User: An isoleucine sits in a surface loop of the target, a NUDIX hydrolase from Heliorestis, and I have an 83-residue minibinder modelled against it.

Target: MFRHRMRAAAILVNAQKQVLLIHHRHPRRQYHWLSPPGGGVEKGETIFEAAEREMLEECNLHCKAQKLLYVVEWLDEVRKIHHLELYIQVQYLAGTLQKGRDPEVDEKDQMIFDCFFMTEKEIRAAILPVYPTILRNQFWQDYERNFQNHQVYLGREVEEL

Starting binder: NQDEENRKLVLNRLERLAEVLKKGEVSLKIAKKYIEAFIGIAMNSGEPVRKYKDDLEAMLKAKTPDEMIKMIKKLIKEIKRDN

Modelled complex:
């Protein structure tokens, strides 16, 4: 039986039109992917509060959540988790980008491998899977329109190779 | 076997990286981030993959995309020759 998990993630675009992405790795599988900073919504938090908290924890950045941009669902068949992922536009307030780490976990076992800003061209050509997959395509048109009348619910996401 | 899967993954990713570098679709900075990931795979694998760790680390010293492409192509040939 699948359990449900809400994940809130922060989409930050800097003045150079680059998106902040986390390079994630699975500590025991050789699976690597790129996605915005984010994590599980904790008890008592809104999705905006979770996105702001995760930016501080994962990237050392204080941000203000502005708008729900996208909702994506996907199934983790291995762990039997039905993910509901919420992508939140955030505004940078303060801080210097610094990769987060779990101090109780050795460096080789950290899920966060690195964090960095990527351009549209680099994201479209990324050699690792990128989630949400809209970042490789329609996101940039939505961004140029300031997310006016964009489609929020994107349905089911499928894992990239 | 997992080490063979990891070797094939690294080989495939090196081929793709050389192509996007040649097309100018990735900066040298981001390419080095990918190479750091490949080093991680090698360090977490057995000898059939780990033996290429030093070749991958040398790529972090590339000063131009063309230098990195040359190093990547050399390693690709070595991996294919060994297997």
């Amino acid at each position: 039986m699948f359990r449900h998990r809400m994940r809130a993630a922060a989409i930050l675009v800097n003045a150079q039109k680059q998106v902040l992405l986390i390079h994630h790795r699975h500590p025991r599988r050789q699976y690597h992917w790129l996605s915005p900073p984010g994590g599980g919504v904790e008890k008592g938090e809104t999705i905006f509060e979770a996105a702001e908290r995760e930016m501080l924890e994962e990237c050392n950045l204080h941000c203000k959540a502005q708008k729900l941009l996208y909702v994506v669902e996907w199934l983790d068949e291995v762990r039997k988790i039905h993910h509901l992922e919420l992508y939140i536009q955030v505004q940078y307030l303060a801080g210097t980008l610094q990769k987060g780490r779990d101090p109780e976990v050795d460096e080789k076992d950290q899920m966060i491998f690195d964090c960095f800003f990527m351009t549209e061209k680099e994201i479209r050509a990324a050699i690792l899977p990128v989630y949400p997959t809209i970042l490789r395509n329609q996101f940039w048109q939505d961004y140029e329109r300031n997310f006016q009348n964009h489609q929020v619910y994107l349905g089911r996401e499928v894992e990239e190779l | 076997n997992q080490d063979e899967e990891n070797r094939k993954l690294v080989l495939n990713r090196l081929e793709r990286l050389a192509e996007v570098l040649k097309k100018g679709e990735v900066s040298l900075k981001i390419a080095k981030k990918y190479i750091e990931a490949f080093i991680g795979i090698a360090m977490n694998s057995g000898e059939p993959v780990r033996k290429y760790k030093d070749d991958l680390e040398a790529m972090l010293k590339a000063k131009t995309p063309d230098e990195m492409i040359k190093m990547i192509k050399k390693l690709i040939k070595e991996i294919k020759r060994d297997n």

How do they meet?

Expert: Binder R16 and L17 in helix 1, and Y34 and F38 in helix 2, surround that isoleucine, I127. The binder's connecting loop meets target K121, E122 and A125, and helix 2 crosses strands carrying target Q30, H32, F113, D114 and F116. All structures and outcomes here are computed, not measured.

User: Start with R16L+E25Q. R16 hydrogen-bonds to the target's A126 backbone and touches I127; E25 lies against target K121 and A125. Is predicted binding strengthened or weakened?

Expert: Weakened, and no reliable pose emerges. Losing arginine's hydrogen bond or the negative charge near K121 could be responsible. The starting binder remains the working design.

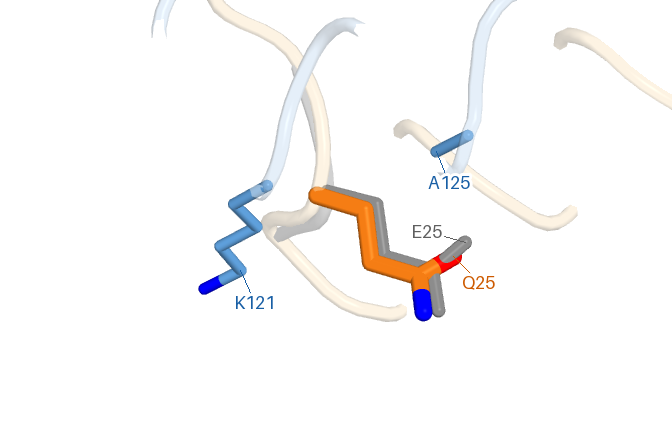
E25Q beside target K121 and A125, with the old side chain gray, the new one orange and target residues blue. Only one of the repeated predictions is pictured each time, with dashes for its possible hydrogen bonds; only those that persist from model to model count as bonds in the text.

User: Next is R13Y+Y34F+G40D. R13 grazes the target's I127 loop, Y34 contacts I127 and L128 and hydrogen-bonds to the I127 backbone, and G40 has no steady partner. Does recognition improve?

Expert: Yes, predicted recognition improves greatly, and this becomes the working design. Y13 rests on target I127 and L128, F34 covers A126 through L128, and D40 hydrogen-bonds to H32 and touches F113. Fuller hydrophobic cover and a new polar anchor probably help, though their shares are unknown.

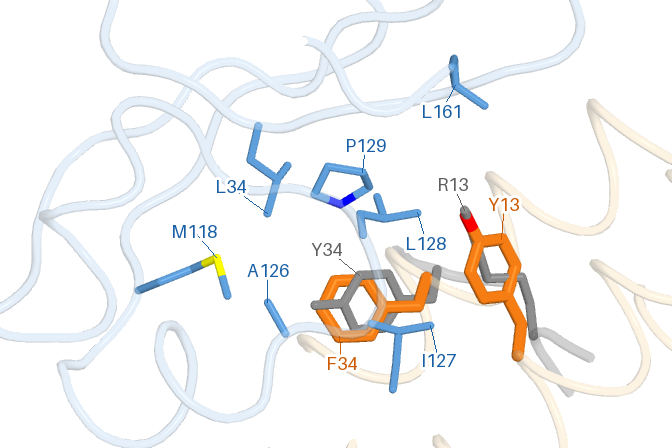
Y34F and R13Y around target A126, I127 and L128.

User: Classify K33S+I41V as affinity-enhancing, affinity-reducing or neutral. K33 forms a salt bridge with target D114 and leans on F116; I41 touches target Q30 and H32.

Expert: Strongly affinity-reducing, by prediction, so it is discarded. S33 hydrogen-bonds to target H23 and binder K29 takes over the salt bridge, but V41 hardly reaches its partners, and binder Y13, V20 and S27 lose contacts. The shorter side chains may unsettle the whole fit.

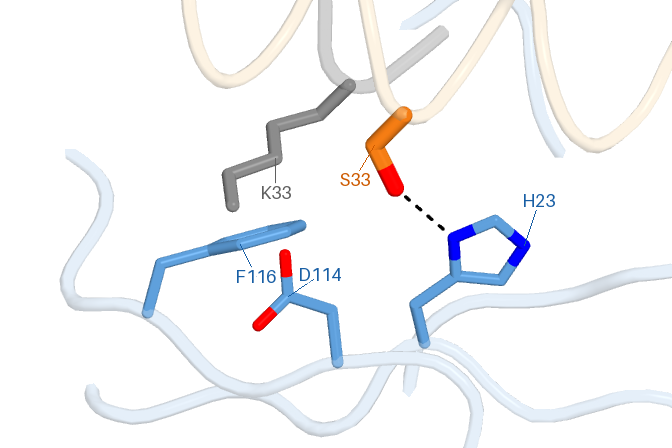
K33S near target H23, D114 and F116.

User: Does N6T+L17E leave affinity intact? N6 only brushes target Q30, while L17 sits on I127.

Expert: No, predicted affinity drops sharply, and the working design stays. T6 has no lasting contact, E17 scarcely meets target I127, and binder F38 loses it. A carboxylate probably suits this hydrophobic cluster poorly.

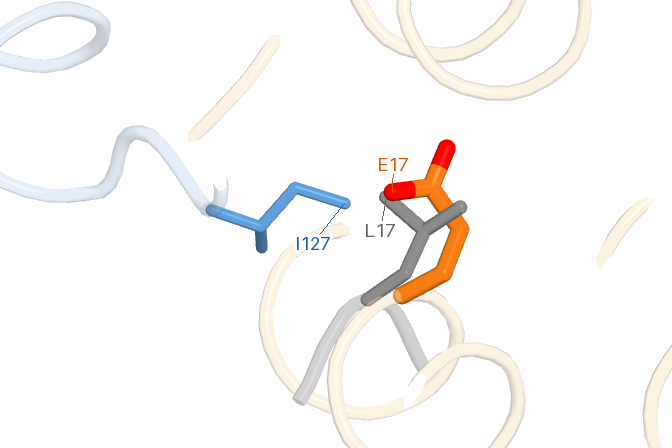
L17E beside target I127.

User: Would you keep L17F+S27E? L17 touches target I127, and S27 hydrogen-bonds to target E122 through both backbone and side chain.

Expert: Drop it; predicted binding suffers badly. F17 still touches I127, but binder Y13 loses both I127 and L128, perhaps through crowding. E27 keeps only the backbone bond and puts a negative charge beside E122, which likely repels it.

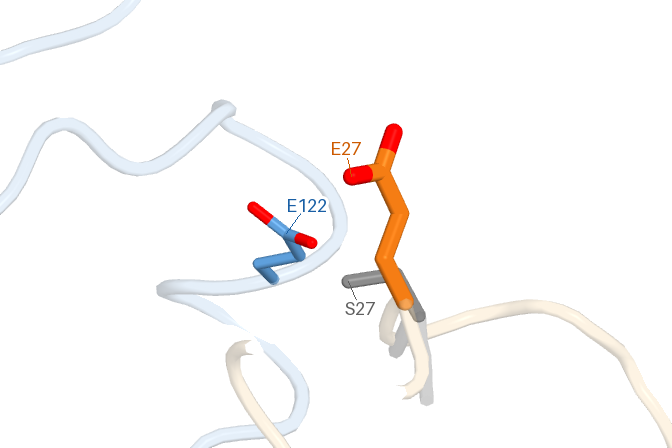
S27E beside target E122.

User: Does R16H+L17F+F38L make a weaker binder? All three current residues contact target I127.

Expert: Yes, it is predicted to be weaker and is set aside. H16 and F17 still reach I127, while L38 has no steady contact. The cover over I127 may fit less well, but no single mutation can be blamed.

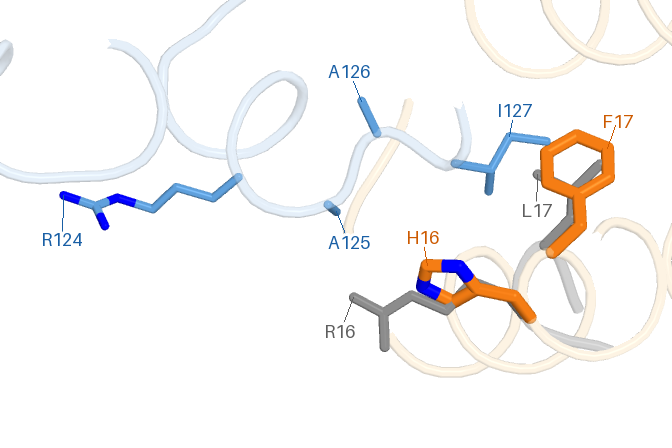
R16H and L17F near target A126 and I127.

User: In G24Q+I41L, loop residue G24 just grazes target K121, and I41 meets target Q30 and H32. Stronger or weaker?

Expert: Predicted to be weaker, so the working design holds. Q24 gains a backbone hydrogen bond to K121, but L41 loses H32. Isoleucine's shape may fit better there, or the loop may need glycine's flexibility.

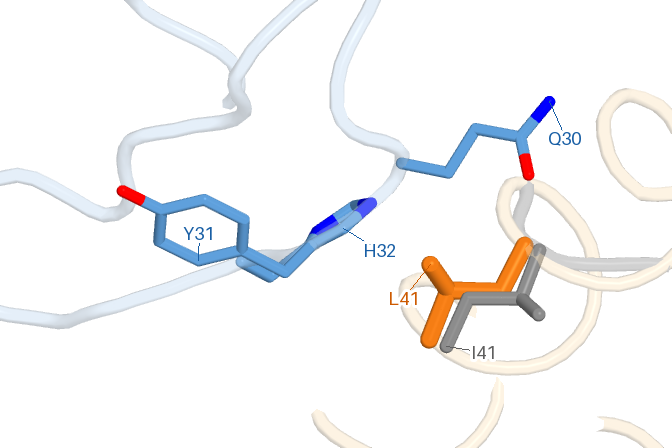
I41L near target Q30 and H32.

User: Does V20M+A37Y improve recognition? V20 rests on target A125, and A37 on target H32 and L128.

Expert: No, modelled recognition becomes much worse, and neither is kept. M20 adds target I127 and Y37 adds H23, yet binder Y13 loses L128 and L17 loses I127. The extra bulk seems to displace neighbours.

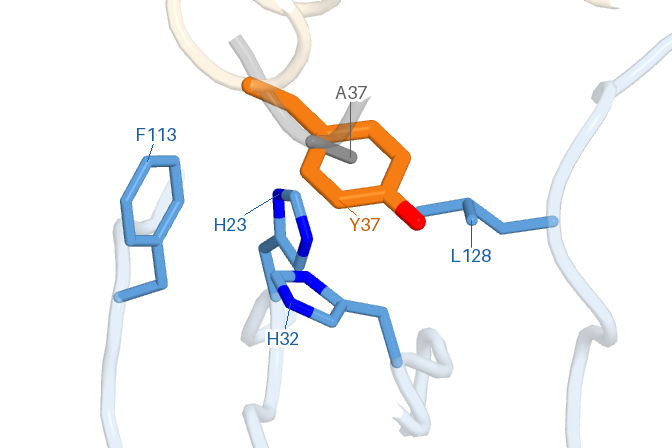
A37Y among target H23, H32, F113 and L128.

User: How would you classify K33S+F34L+D40E? K33 pairs with target D114, F34 covers A126 through L128, and D40 hydrogen-bonds to H32.

Expert: Strongly affinity-reducing in the prediction, with no dependable pose, so it is discarded. Shortening the lysine, removing the ring and lengthening the acid could each loosen helix 2.

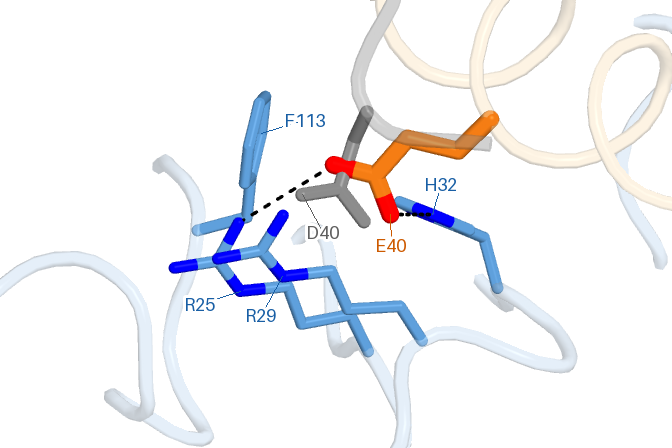
D40E near target R25, H32 and F113.

User: Does affinity survive F38Y+N44Y? F38 touches target I127; N44 lies against target Q30, with a backbone hydrogen bond.

Expert: No, predicted affinity falls steeply, and the working design stands. Both tyrosines keep those partners, but the hydrogen bond disappears and binder Y13 loses target L128. A hydroxyl near I127 or bulk near Q30 may shift the binder.

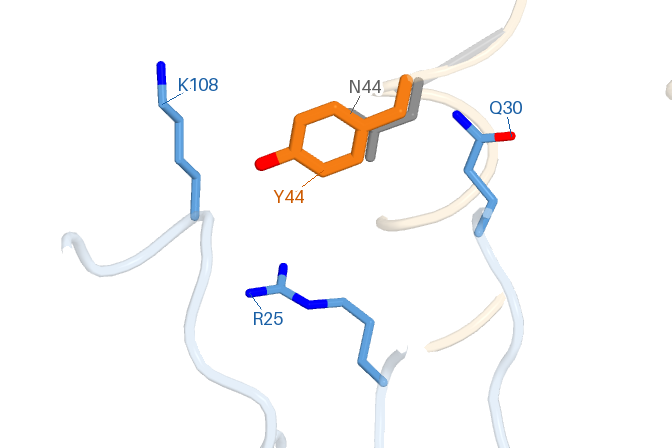
N44Y near target R25, Q30 and K108.

User: Keep or drop E36Q+N44G? E36 touches target F113 near the like-charged D114, and N44 bonds to target Q30.

Expert: Keep it; predicted binding improves, making this the working design. Q36 retains F113, while G44 hardly touches Q30. Relief of repulsion from D114 is a plausible cause, though the round doesn't isolate it.

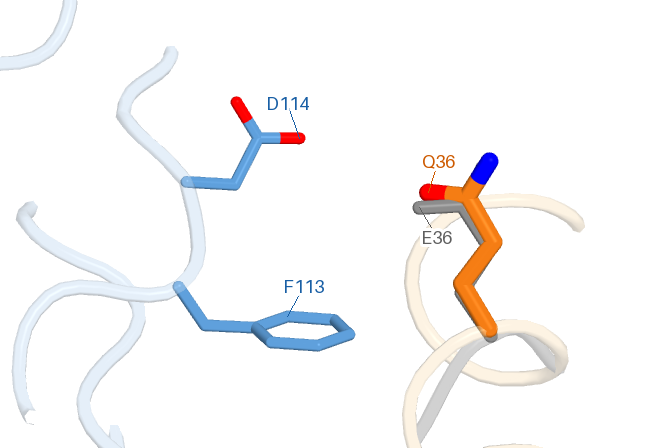
E36Q beside target F113 and D114.

User: Is K33R+I41R a weaker binder? K33 contacts target D114 and F116, and I41 contacts target Q30 and H32.

Expert: Yes, far weaker by prediction, so it goes no further. No trustworthy pose forms. R33 preserves the charge, so its shape may matter, or R41 may be too long and polar for isoleucine's place.

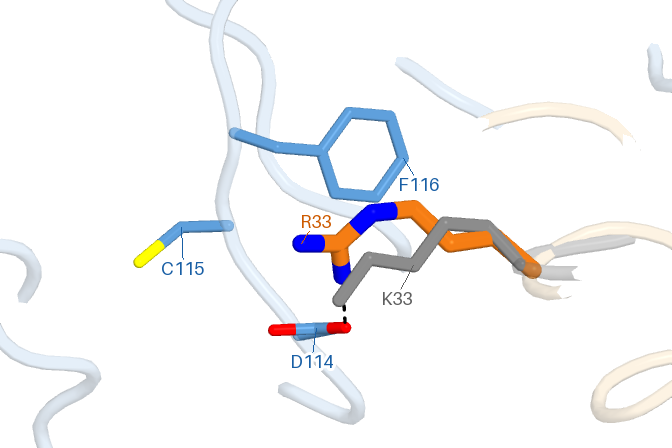
K33R near target D114 and F116.

User: Does L9M+Y13F+F34I strengthen or weaken binding? L9 has no steady partner, while Y13 and F34 share target I127 and L128.

Expert: It is predicted to weaken it greatly and is dropped. With no convincing pose, contacts can't explain why, though isoleucine may be unable to replace the broad ring of F34.

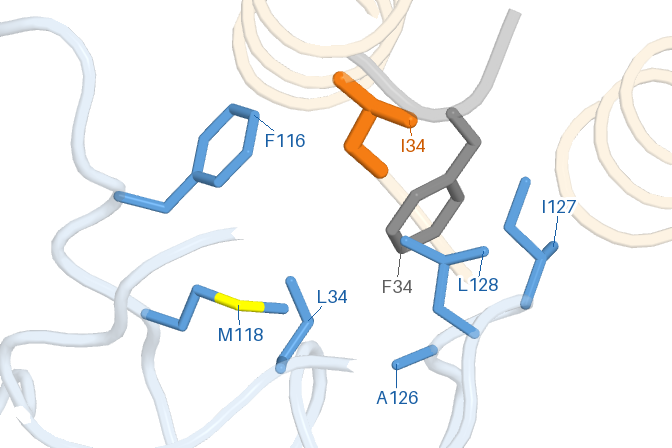
F34I near target A126, I127 and L128.

User: Does E25D+F38I improve recognition? E25 lies against target K121 and A125, and F38 against I127.

Expert: Yes, predicted recognition improves, and this is now the working design. D25 keeps the charge and both partners, while I38 only skims I127. The contacts don't explain the gain, but position 38 apparently needs no ring.

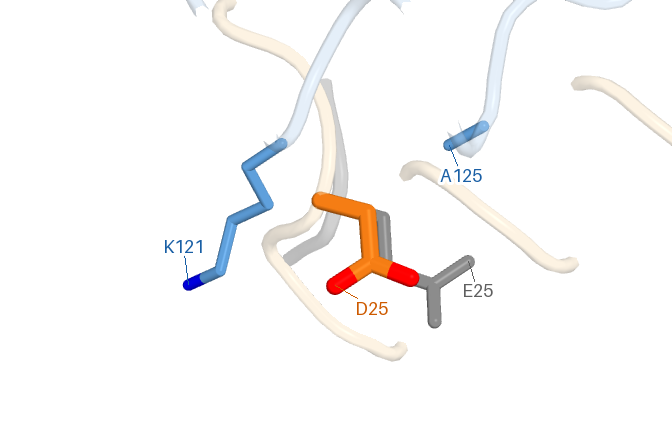
E25D beside target K121 and A125.

User: Classify Y13V+R16M. Y13 contacts target I127 and L128, and R16 now hydrogen-bonds to the I127 backbone.

Expert: Predicted to be strongly affinity-reducing, so it is not carried forward. Both new residues touch I127, but V13 misses L128 and methionine's side chain cannot donate the hydrogen bond. Either loss could matter.

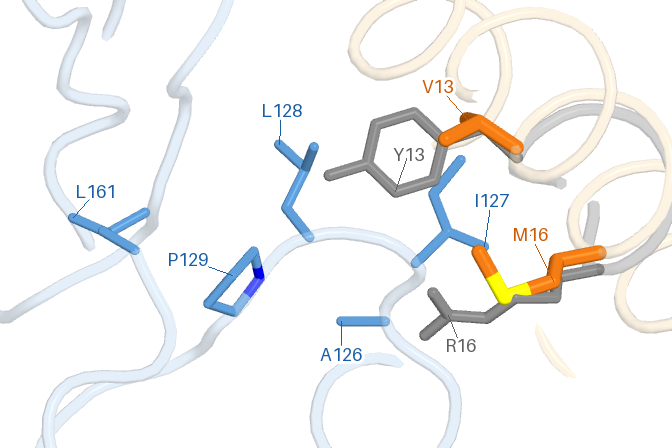
Y13V and R16M near target I127 and L128.

User: Does R16H+K33L+F34L leave affinity intact? R16 bonds to the target's I127 backbone, K33 pairs with D114, and F34 covers A126 through L128.

Expert: No, predicted affinity drops heavily, and the working design is unchanged. The pose is too uncertain to read, but leucine can neither form the salt bridge nor match the ring's surface.

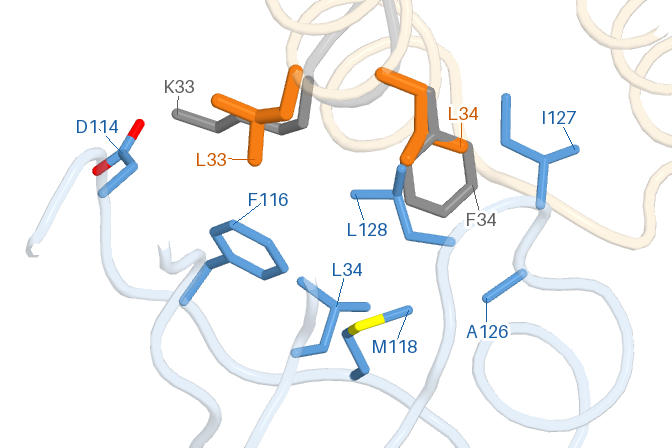
F34L and K33L near target D114, F116, I127 and L128.

User: Which design is best overall, and what does this target want?

Expert: The best carries R13Y+Y34F+G40D, E36Q+N44G and E25D+F38I. It has a confidently modelled interface and is predicted to bind far better than the start.

Its sequence: NQDEENRKLVLNYLERLAEVLKKGDVSLKIAKKFIQAIIDIAMGSGEPVRKYKDDLEAMLKAKTPDEMIKMIKKLIKEIKRDN

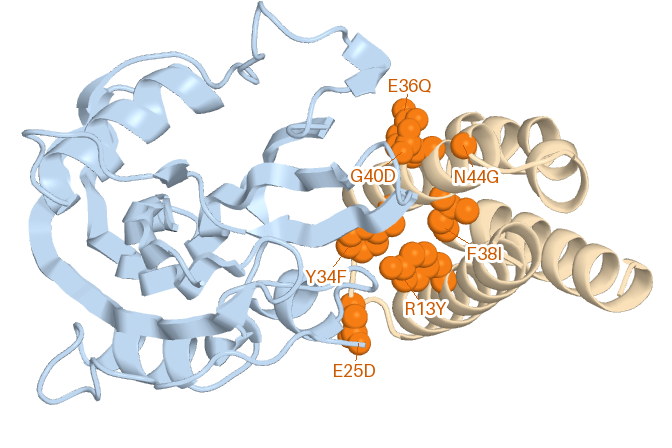
The final complex, with the target pale blue, the binder pale orange and side chains that differ from the start as orange spheres.

The predictions favor hydrophobic cover over target I127 and L128, from aromatic Y13 and F34, aliphatic L17 and small A37, with R16 bonding to the loop backbone. At the target's helix, they favor compact V20 against A125, acidic D25 near K121 and the S27 hydroxyl on E122.

Along the target's strands, they favor binder I30 on F116 and M118, K33 paired with D114, neutral Q36 on F113 and I41 on H32. Binder D40 bonds to H32 and, in the final model, forms a salt bridge with target R25.

They disfavor acids facing target I127, E122 or D114, extra bulk at binder positions 20, 37 and 44, and replacing R16, K33, F34 or I41. Because every round combines mutations, these preferences for individual positions remain inferences.